Scientist: The target is N-acetylglutamate synthase: MPTYHNKIFRPVQNTGNGETSSETRFHYQQSGNILSAAYQGGRIIQGHLLGLVDESGCIDMVYHQINDRGEIMTGKCHSIPEILPNGKIRLHEKWAWTSGDMSEGYSVIEEV

The starting minibinder is: MTELEKYDVRVLIFLLEKEKKHGSGRDKKIVREVIRLFKNVKVYDAEFLRKVLKLLQMADNKDFGLLAFIAQVQLDDKENQ

Predicted structure:
Amino acid sequence: MPTYHNKIFRPVQNTGNGETSSETRFHYQQSGNILSAAYQGGRIIQGHLLGLVDESGCIDMVYHQINDRGEIMTGKCHSIPEILPNGKIRLHEKWAWTSGDMSEGYSVIEEV
Amino acid sequence: MTELEKYDVRVLIFLLEKEKKHGSGRDKKIVREVIRLFKNVKVYDAEFLRKVLKLLQMADNKDFGLLAFIAQVQLDDKENQ
């Protein structure tokens, strides 16, 4: 089972209705099954997430962020880990805004 | 299969077993077939992933959207090598 503590993730792919970009960095912290992260970059001035990690390493999380228009955006996300040949973690994510247009998307982020 | 691939397969089977409890009888049959493919995989390659995607495309609902997305990302990896 992977651990996420002190790992940094970067976006690799998104379906286009999110606020992340190649500049975005997610700084993950983990204590037991509780996951938290701070993130910034792209259109995101500052973001935070809080989540629960299950025994398979999958994550259910909620997030909130302030974008470059000064808006508070909120959402939820479910992440599925994949362990790459080099041993680093890729996260496959299904996310949904819980503010704004309530749209959904898929994304991939990878450990730096 | 490598030890890393075996772990990834185990995670996907876990996700599939959770999804099997929801959906129509047809969708449940599709999930069981996909689980069977993962449990019997000997070589985790592009051909295998195409079989998985073909089955997922037969489903009528979006409950398999994340699984199809994952499979497509992995297939793209194999085909871009």
């Amino acid at each position: 089972m992977p651990t996420y503590h002190n790992k940094i993730f970067r976006p690799v792919q998104n379906t286009g209705n999110g606020e992340t970009s190649s500049e975005t960095r997610f700084h993950y912290q983990q204590s037991g099954n509780i996951l938290s992260a701070a993130y910034q970059g792209g259109r995101i001035i500052q973001g935070h997430l809080l989540g629960l990690v299950d025994e398979s390493g999958c994550i259910d999380m909620v997030y909130h962020q302030i974008n470059d228009r000064g808006e508070i955006m909120t959402g939820k996300c479910h992440s599925i880990p994949e362990i790459l040949p080099n041993g680093k973690i890729r996260l496959h994510e299904k996310w949904a805004w819980t503010s704004g247009d309530m749209s959904e998307g898929y994304s991939v982020i990878e450990e730096v | 299969m490598t030890e890393l691939e075996k772990y990834d397969v185990r995670v996907l089977i876990f996700l599939l077993e959770k999804e099997k409890k929801h959906g129509s009888g047809r969708d449940k049959k599709i999930v069981r077939e996909v689980i069977r493919l993962f449990k019997n995989v000997k070589v985790y390659d592009a051909e295998f992933l195409r079989k998985v995607l073909k089955l997922l495309q037969m489903a009528d609902n979006k409950d398999f959207g994340l699984l199809a997305f994952i499979a497509q990302v992995q297939l793209d990896d194999k085909e871009n090598q």

Every structure and binding outcome here is computed, and none is measured.

Should the binder's L4N variant bind worse than the starting design, our baseline?

Colleague: Yes, it is predicted to bind far worse. Binder L4, in helix 1, rests against target I83 and P85. Asparagine is polar, and losing that hydrophobic contact may be more than this design can absorb, but the variant has no reliable modelled pose to confirm it.

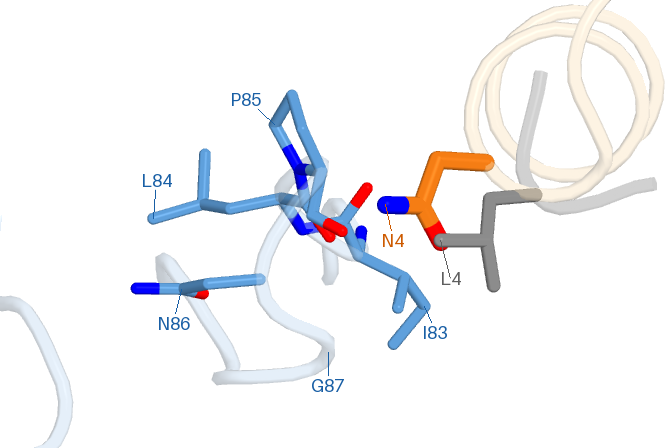
Binder L4N is overlaid on the baseline pose near target I83, L84 and P85, with the old side chain gray, the new one orange and target residues blue. The close-ups each come from a single predicted structure, whose polar contacts are dashed; the description keeps to bonds found in a majority of the models.

Scientist: Does I70Q leave predicted binding unchanged?

Colleague: No, it goes down. Binder I70, in helix 4, lies against the target's strand residues I80 and H92. Where glutamine would sit is uncertain, though burying an amide without hydrogen-bond partners is usually costly.

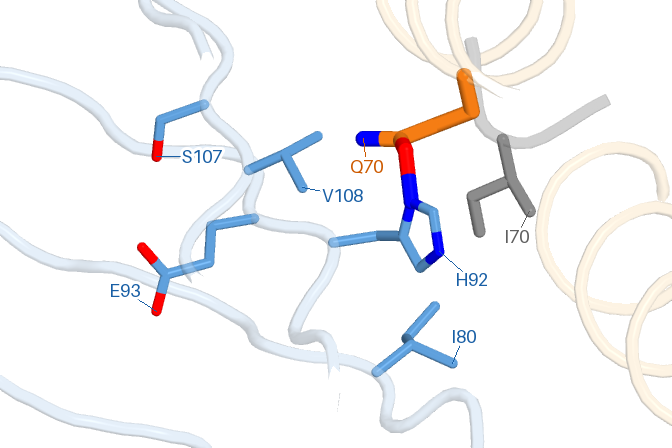
Binder I70Q is shown with target I80, H92 and E93.

Scientist: Would you classify I70L as affinity-enhancing, affinity-reducing or neutral?

Colleague: Strongly affinity-reducing, by prediction. Leucine is as large as isoleucine and also hydrophobic, but it branches one carbon farther from the backbone. No dependable complex emerges, so I can only infer that the fit against target I80 and H92 depends on shape as well as hydrophobicity.

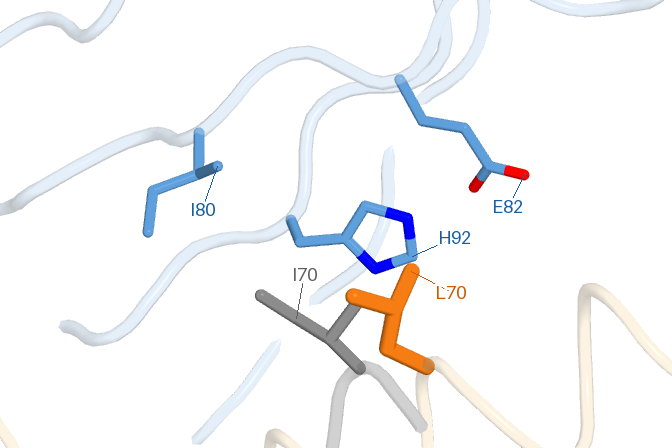
Binder I70L is shown with target I80, E82 and H92.

Scientist: Should V73Y be considered a downgrade from the baseline?

Colleague: Yes, a large predicted downgrade. Binder V73, about a turn along helix 4 from I70, also meets target H92. The much bulkier tyrosine may keep the helix from seating, although the variant cannot be placed with confidence.

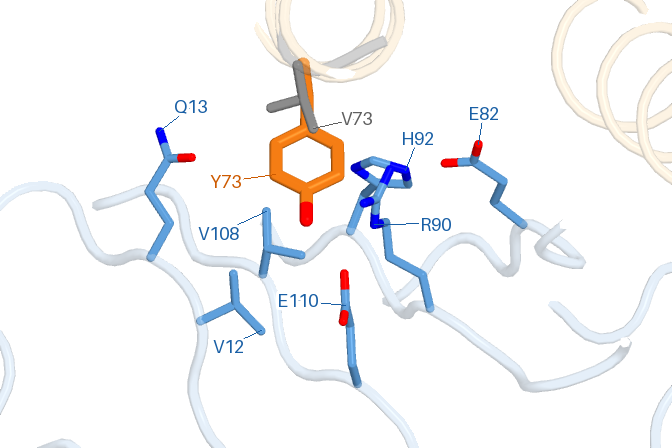
Binder V73Y is overlaid on the baseline pose near target R90, H92 and V108.

Scientist: After V11Y, should the binder attach better?

Colleague: No, it is expected to attach less well. Binder V11, in helix 1, only grazes target S56, C58, I80 and P81. Light contact need not mean there is room for an aromatic ring. Crowding is plausible, but the variant's position is unresolved.

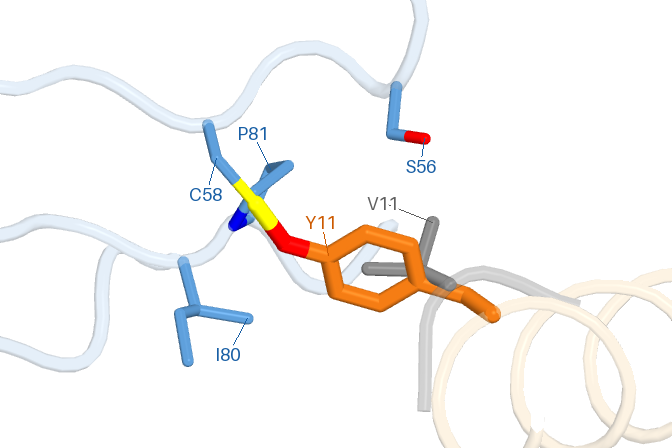
Binder V11Y is shown with target S56, C58, I80 and P81.

Scientist: Should D8Y bind worse than the baseline?

Colleague: Yes, it is predicted to be worse. Binder D8, in helix 1, touches target E82 despite their shared negative charge, and hydrogen-bonds to the backbone of target I83. Tyrosine removes the like-charge pairing but probably sacrifices that bond. There is no trustworthy pose to check this against.

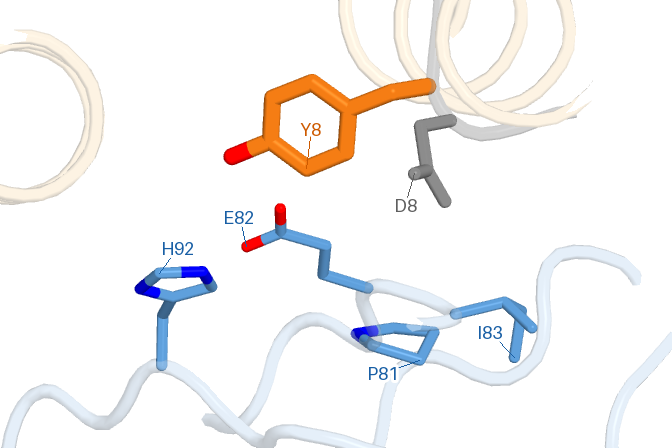
Binder D8Y is shown with target P81, E82 and I83.

Scientist: Does L66A leave binding as it is?

Colleague: No, computed binding falls. Binder L66, in helix 4, reaches target I80, K94 and Y106. The new arrangement is uncertain, but alanine's lone methyl group is probably too short to cover that patch.

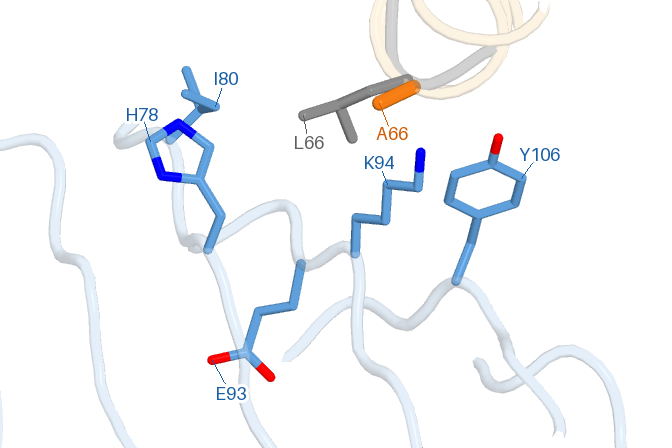
Binder L66A is overlaid on the baseline pose near target I80, K94 and Y106.

Scientist: Is D8I expected to raise affinity, reduce it or be neutral?

Colleague: It is expected to reduce it. Isoleucine's side chain cannot hydrogen-bond to the backbone of target I83, and no convincing pose results. Both uncharged replacements for binder D8 lose ground, which suggests that the bond outweighs any repulsion from target E82.

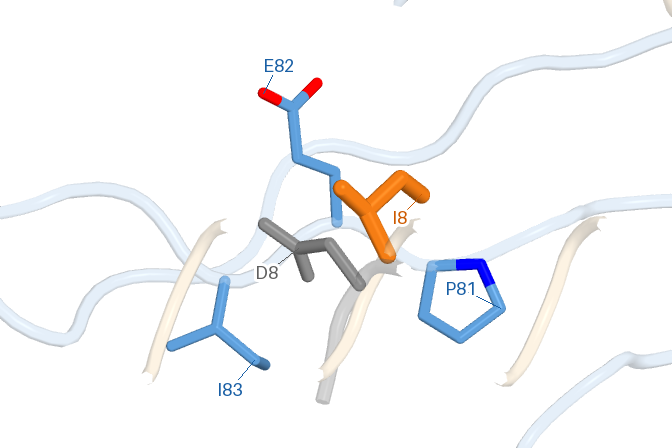
Binder D8I is shown with target P81, E82 and I83.

Scientist: Is L15E a downgrade?

Colleague: No, it is a large predicted upgrade. Binder L15, in helix 1, contacts target I80. Glutamate keeps that contact, adds one with target C58 and hydrogen-bonds to target H78, while binder L66 gains contact with target E93. Its methylene groups probably preserve the packing as its tip finds a polar partner, apparently outweighing the like charge of nearby target D54. L15E becomes the baseline.

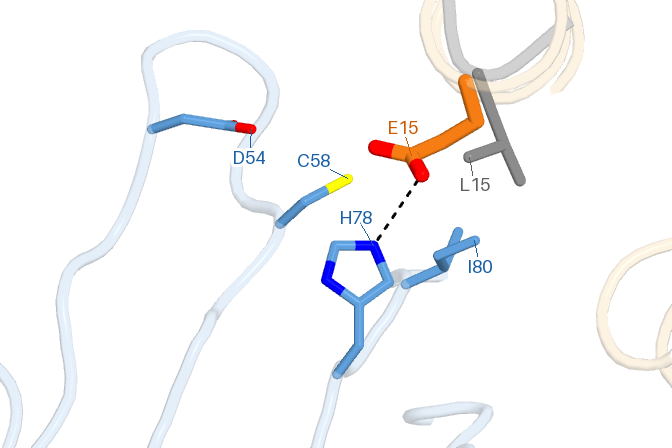
Binder L15E is shown with target D54, C58, H78 and I80.

Scientist: With D77Y added, should the binder attach better?

Colleague: No, it is predicted to attach far less well. Binder D77, in helix 4, forms a salt bridge with target R90, although it also lies near the negative target E82. Tyrosine has no charge to offer the arginine. That is a likely cause, though without a reliable pose its bulk cannot be ruled out.

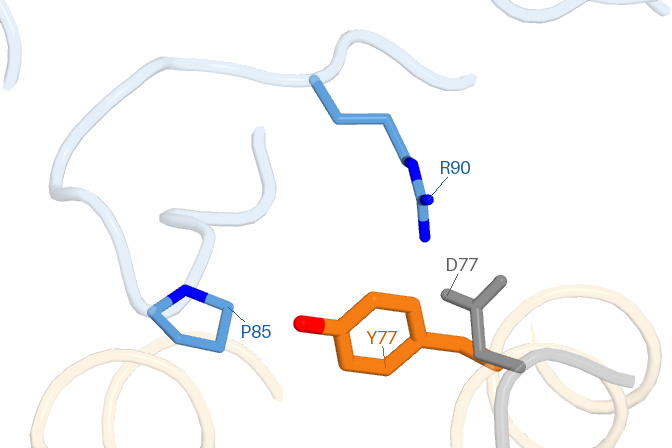
Binder D77Y is overlaid on the baseline pose near target P85 and R90.

Scientist: Should Y7P bind worse than the baseline?

Colleague: Yes, modelled binding is worse. Binder Y7, in helix 1, touches target M1, P2 and I83 and hydrogen-bonds to the backbone of target S56. Proline makes no consistent contact. Binder L4 also loses target P85, and binder D8 parts from target E82, so proline may be distorting the helix.

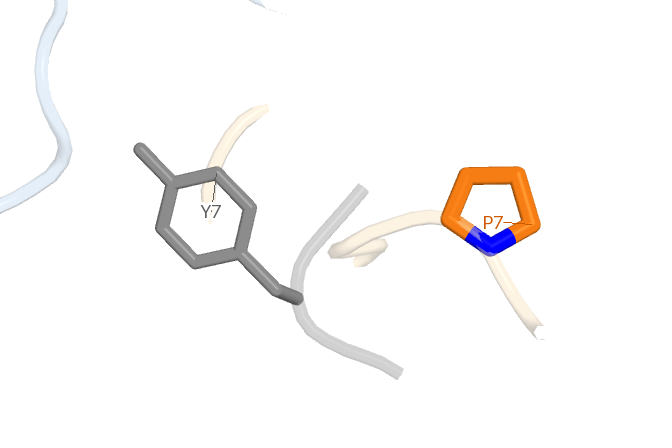
Binder Y7P is shown with the old binder overlaid on the new pose and no target residue near enough to draw.

Scientist: On the L15E baseline, does I70Q leave binding unchanged?

Colleague: No, predicted binding drops sharply. Binder I70 still sits against target I80 and H92, and the glutamine variant again has no credible placement. The gain from L15E does not appear to make a polar residue tolerable here.

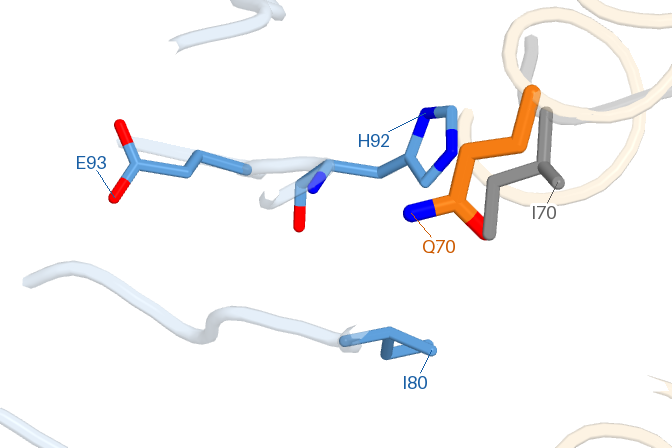
Binder I70Q is overlaid on the baseline pose near target I80, H92 and E93.

Scientist: Is Q74L affinity-enhancing, affinity-reducing or neutral?

Colleague: Affinity-reducing, as computed. Binder Q74, in helix 4, lies against target E82 and hydrogen-bonds to it, whereas leucine only brushes it. Binder Y7 also loses target P2, and binder F69 loses target S107. The carboxylate of E82 probably prefers a hydrogen-bond donor to a hydrocarbon.

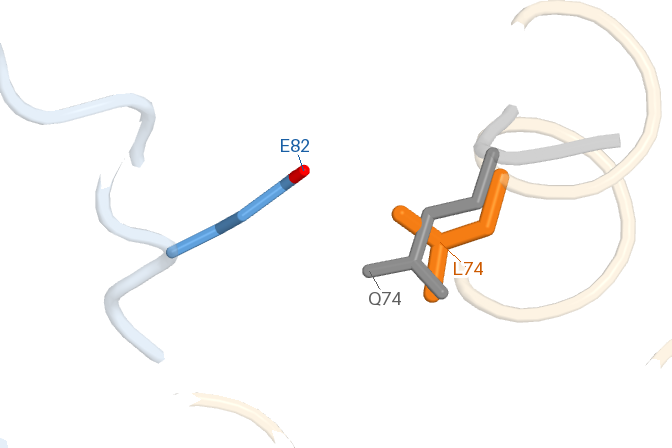
Binder Q74L is shown with target E82.

Scientist: Should F69K count as a downgrade?

Colleague: Yes, a large one in the predictions. Binder F69, in helix 4, spreads across target Q13, Y106, S107 and V108. A flexible, charged lysine presumably cannot replace that broad aromatic face, though its own contacts remain undetermined.

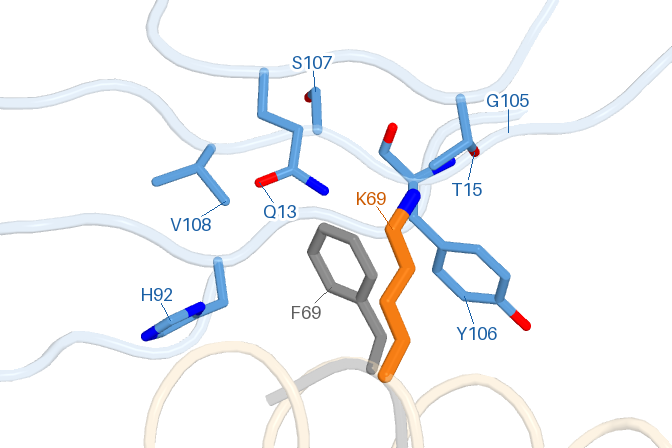
Binder F69K is overlaid on the baseline pose near target Q13, Y106, S107 and V108.

Scientist: After N61P, should the binder attach better than before?

Colleague: Yes, it is predicted to attach better. Binder N61, in helix 4, has no persistent target contact, and proline just skims target Y106, so the contacts do not explain the gain. Proline can suit the beginning of a helix and may stiffen this one, but that is conjecture. The baseline is now L15E+N61P.

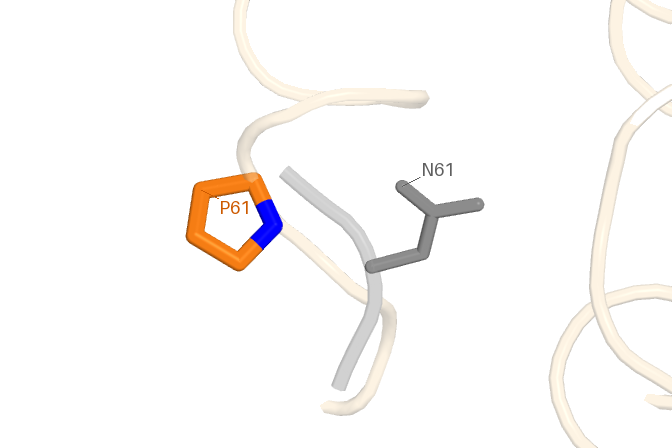
Binder N61P is shown with the old binder overlaid on the new pose and no target residue near enough to draw.

Scientist: Should L4N bind worse than this baseline?

Colleague: No, it is predicted to bind far better. Binder L4 touches target I83 and P85. Asparagine keeps I83, gives up P85 and hydrogen-bonds to the backbone of target L84. Elsewhere, binder Y7 gains target P81, and binder K18 loses a salt bridge with target D54.

The same substitution is strongly unfavorable in the starting design. Perhaps L15E+N61P holds the binder where the amide can reach its partner, but neither substitution can be singled out for the reversal. L4N joins the baseline.

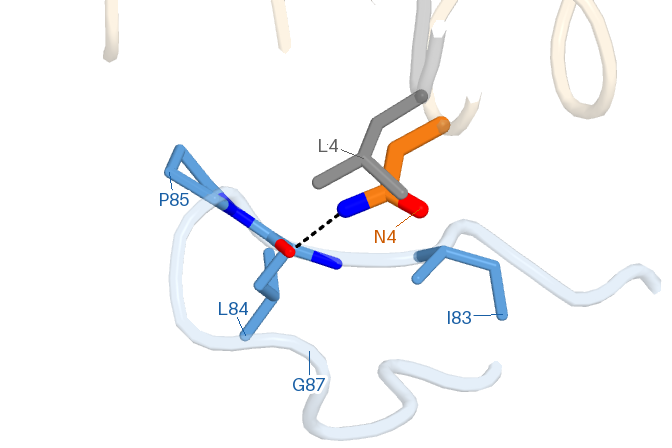
Binder L4N is shown with target I83, L84 and P85.

Scientist: Does F14K leave binding unchanged?

Colleague: Yes, predicted binding is about the same. Binder F14, in helix 1, rests on target S56. Lysine keeps that contact and adds a hydrogen bond to S56 and a salt bridge with target D54. The cost of desolvating and ordering a lysine may cancel those gains. F14K is not carried forward.

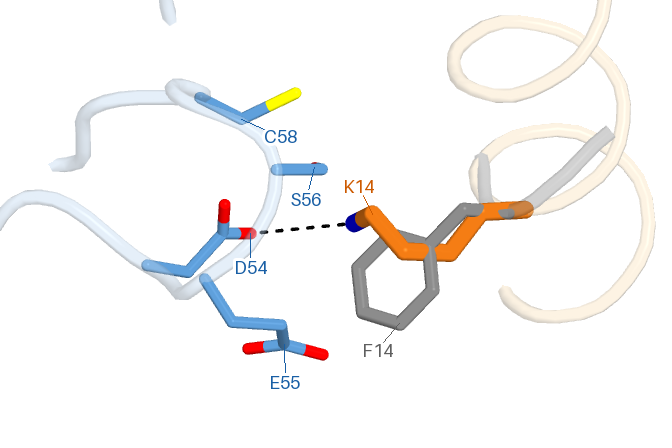
Binder F14K is shown with target D54 and S56.

Scientist: Which design is best overall?

Colleague: L4N+L15E+N61P, which has a confidently modelled interface and is predicted to bind far better than the start. Its sequence is: MTENEKYDVRVLIFELEKEKKHGSGRDKKIVREVIRLFKNVKVYDAEFLRKVLKLLQMADPKDFGLLAFIAQVQLDDKENQ

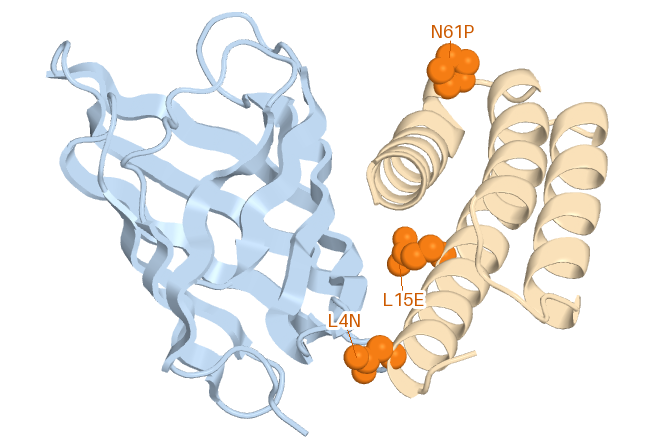
The whole final complex is shown with the target pale blue, the binder pale orange and the side chains of L4N+L15E+N61P as orange spheres.

Scientist: What does this target want from a binder?

Colleague: The predictions favor a closely fitted hydrophobic face on binder helix 4, laid over target I80, H92 and Y106 to V108. That means leucine's reach at binder position 66, an aromatic ring at 69, isoleucine's shape at 70 and a compact valine at 73.

Around that face they favor polar side chains with specific partners. Binder E15 pairs with target H78, binder Q74 with target E82, and binder D77 with target R90. Binder N4, Y7 and D8 hydrogen-bond to the target backbone at L84, S56 and I83, respectively, although N4 is favored only in the design already carrying L15E+N61P. Proline helps at binder position 61, and position 14 accepts phenylalanine or lysine.

They disfavor shrinking or reshaping the hydrophobic face or making it polar, along with tyrosine at binder position 11 or 73, proline at 7 and leucine at 74. They also argue against replacing binder D8 or D77 merely because a like charge is nearby, since each has a polar partner that appears worth keeping.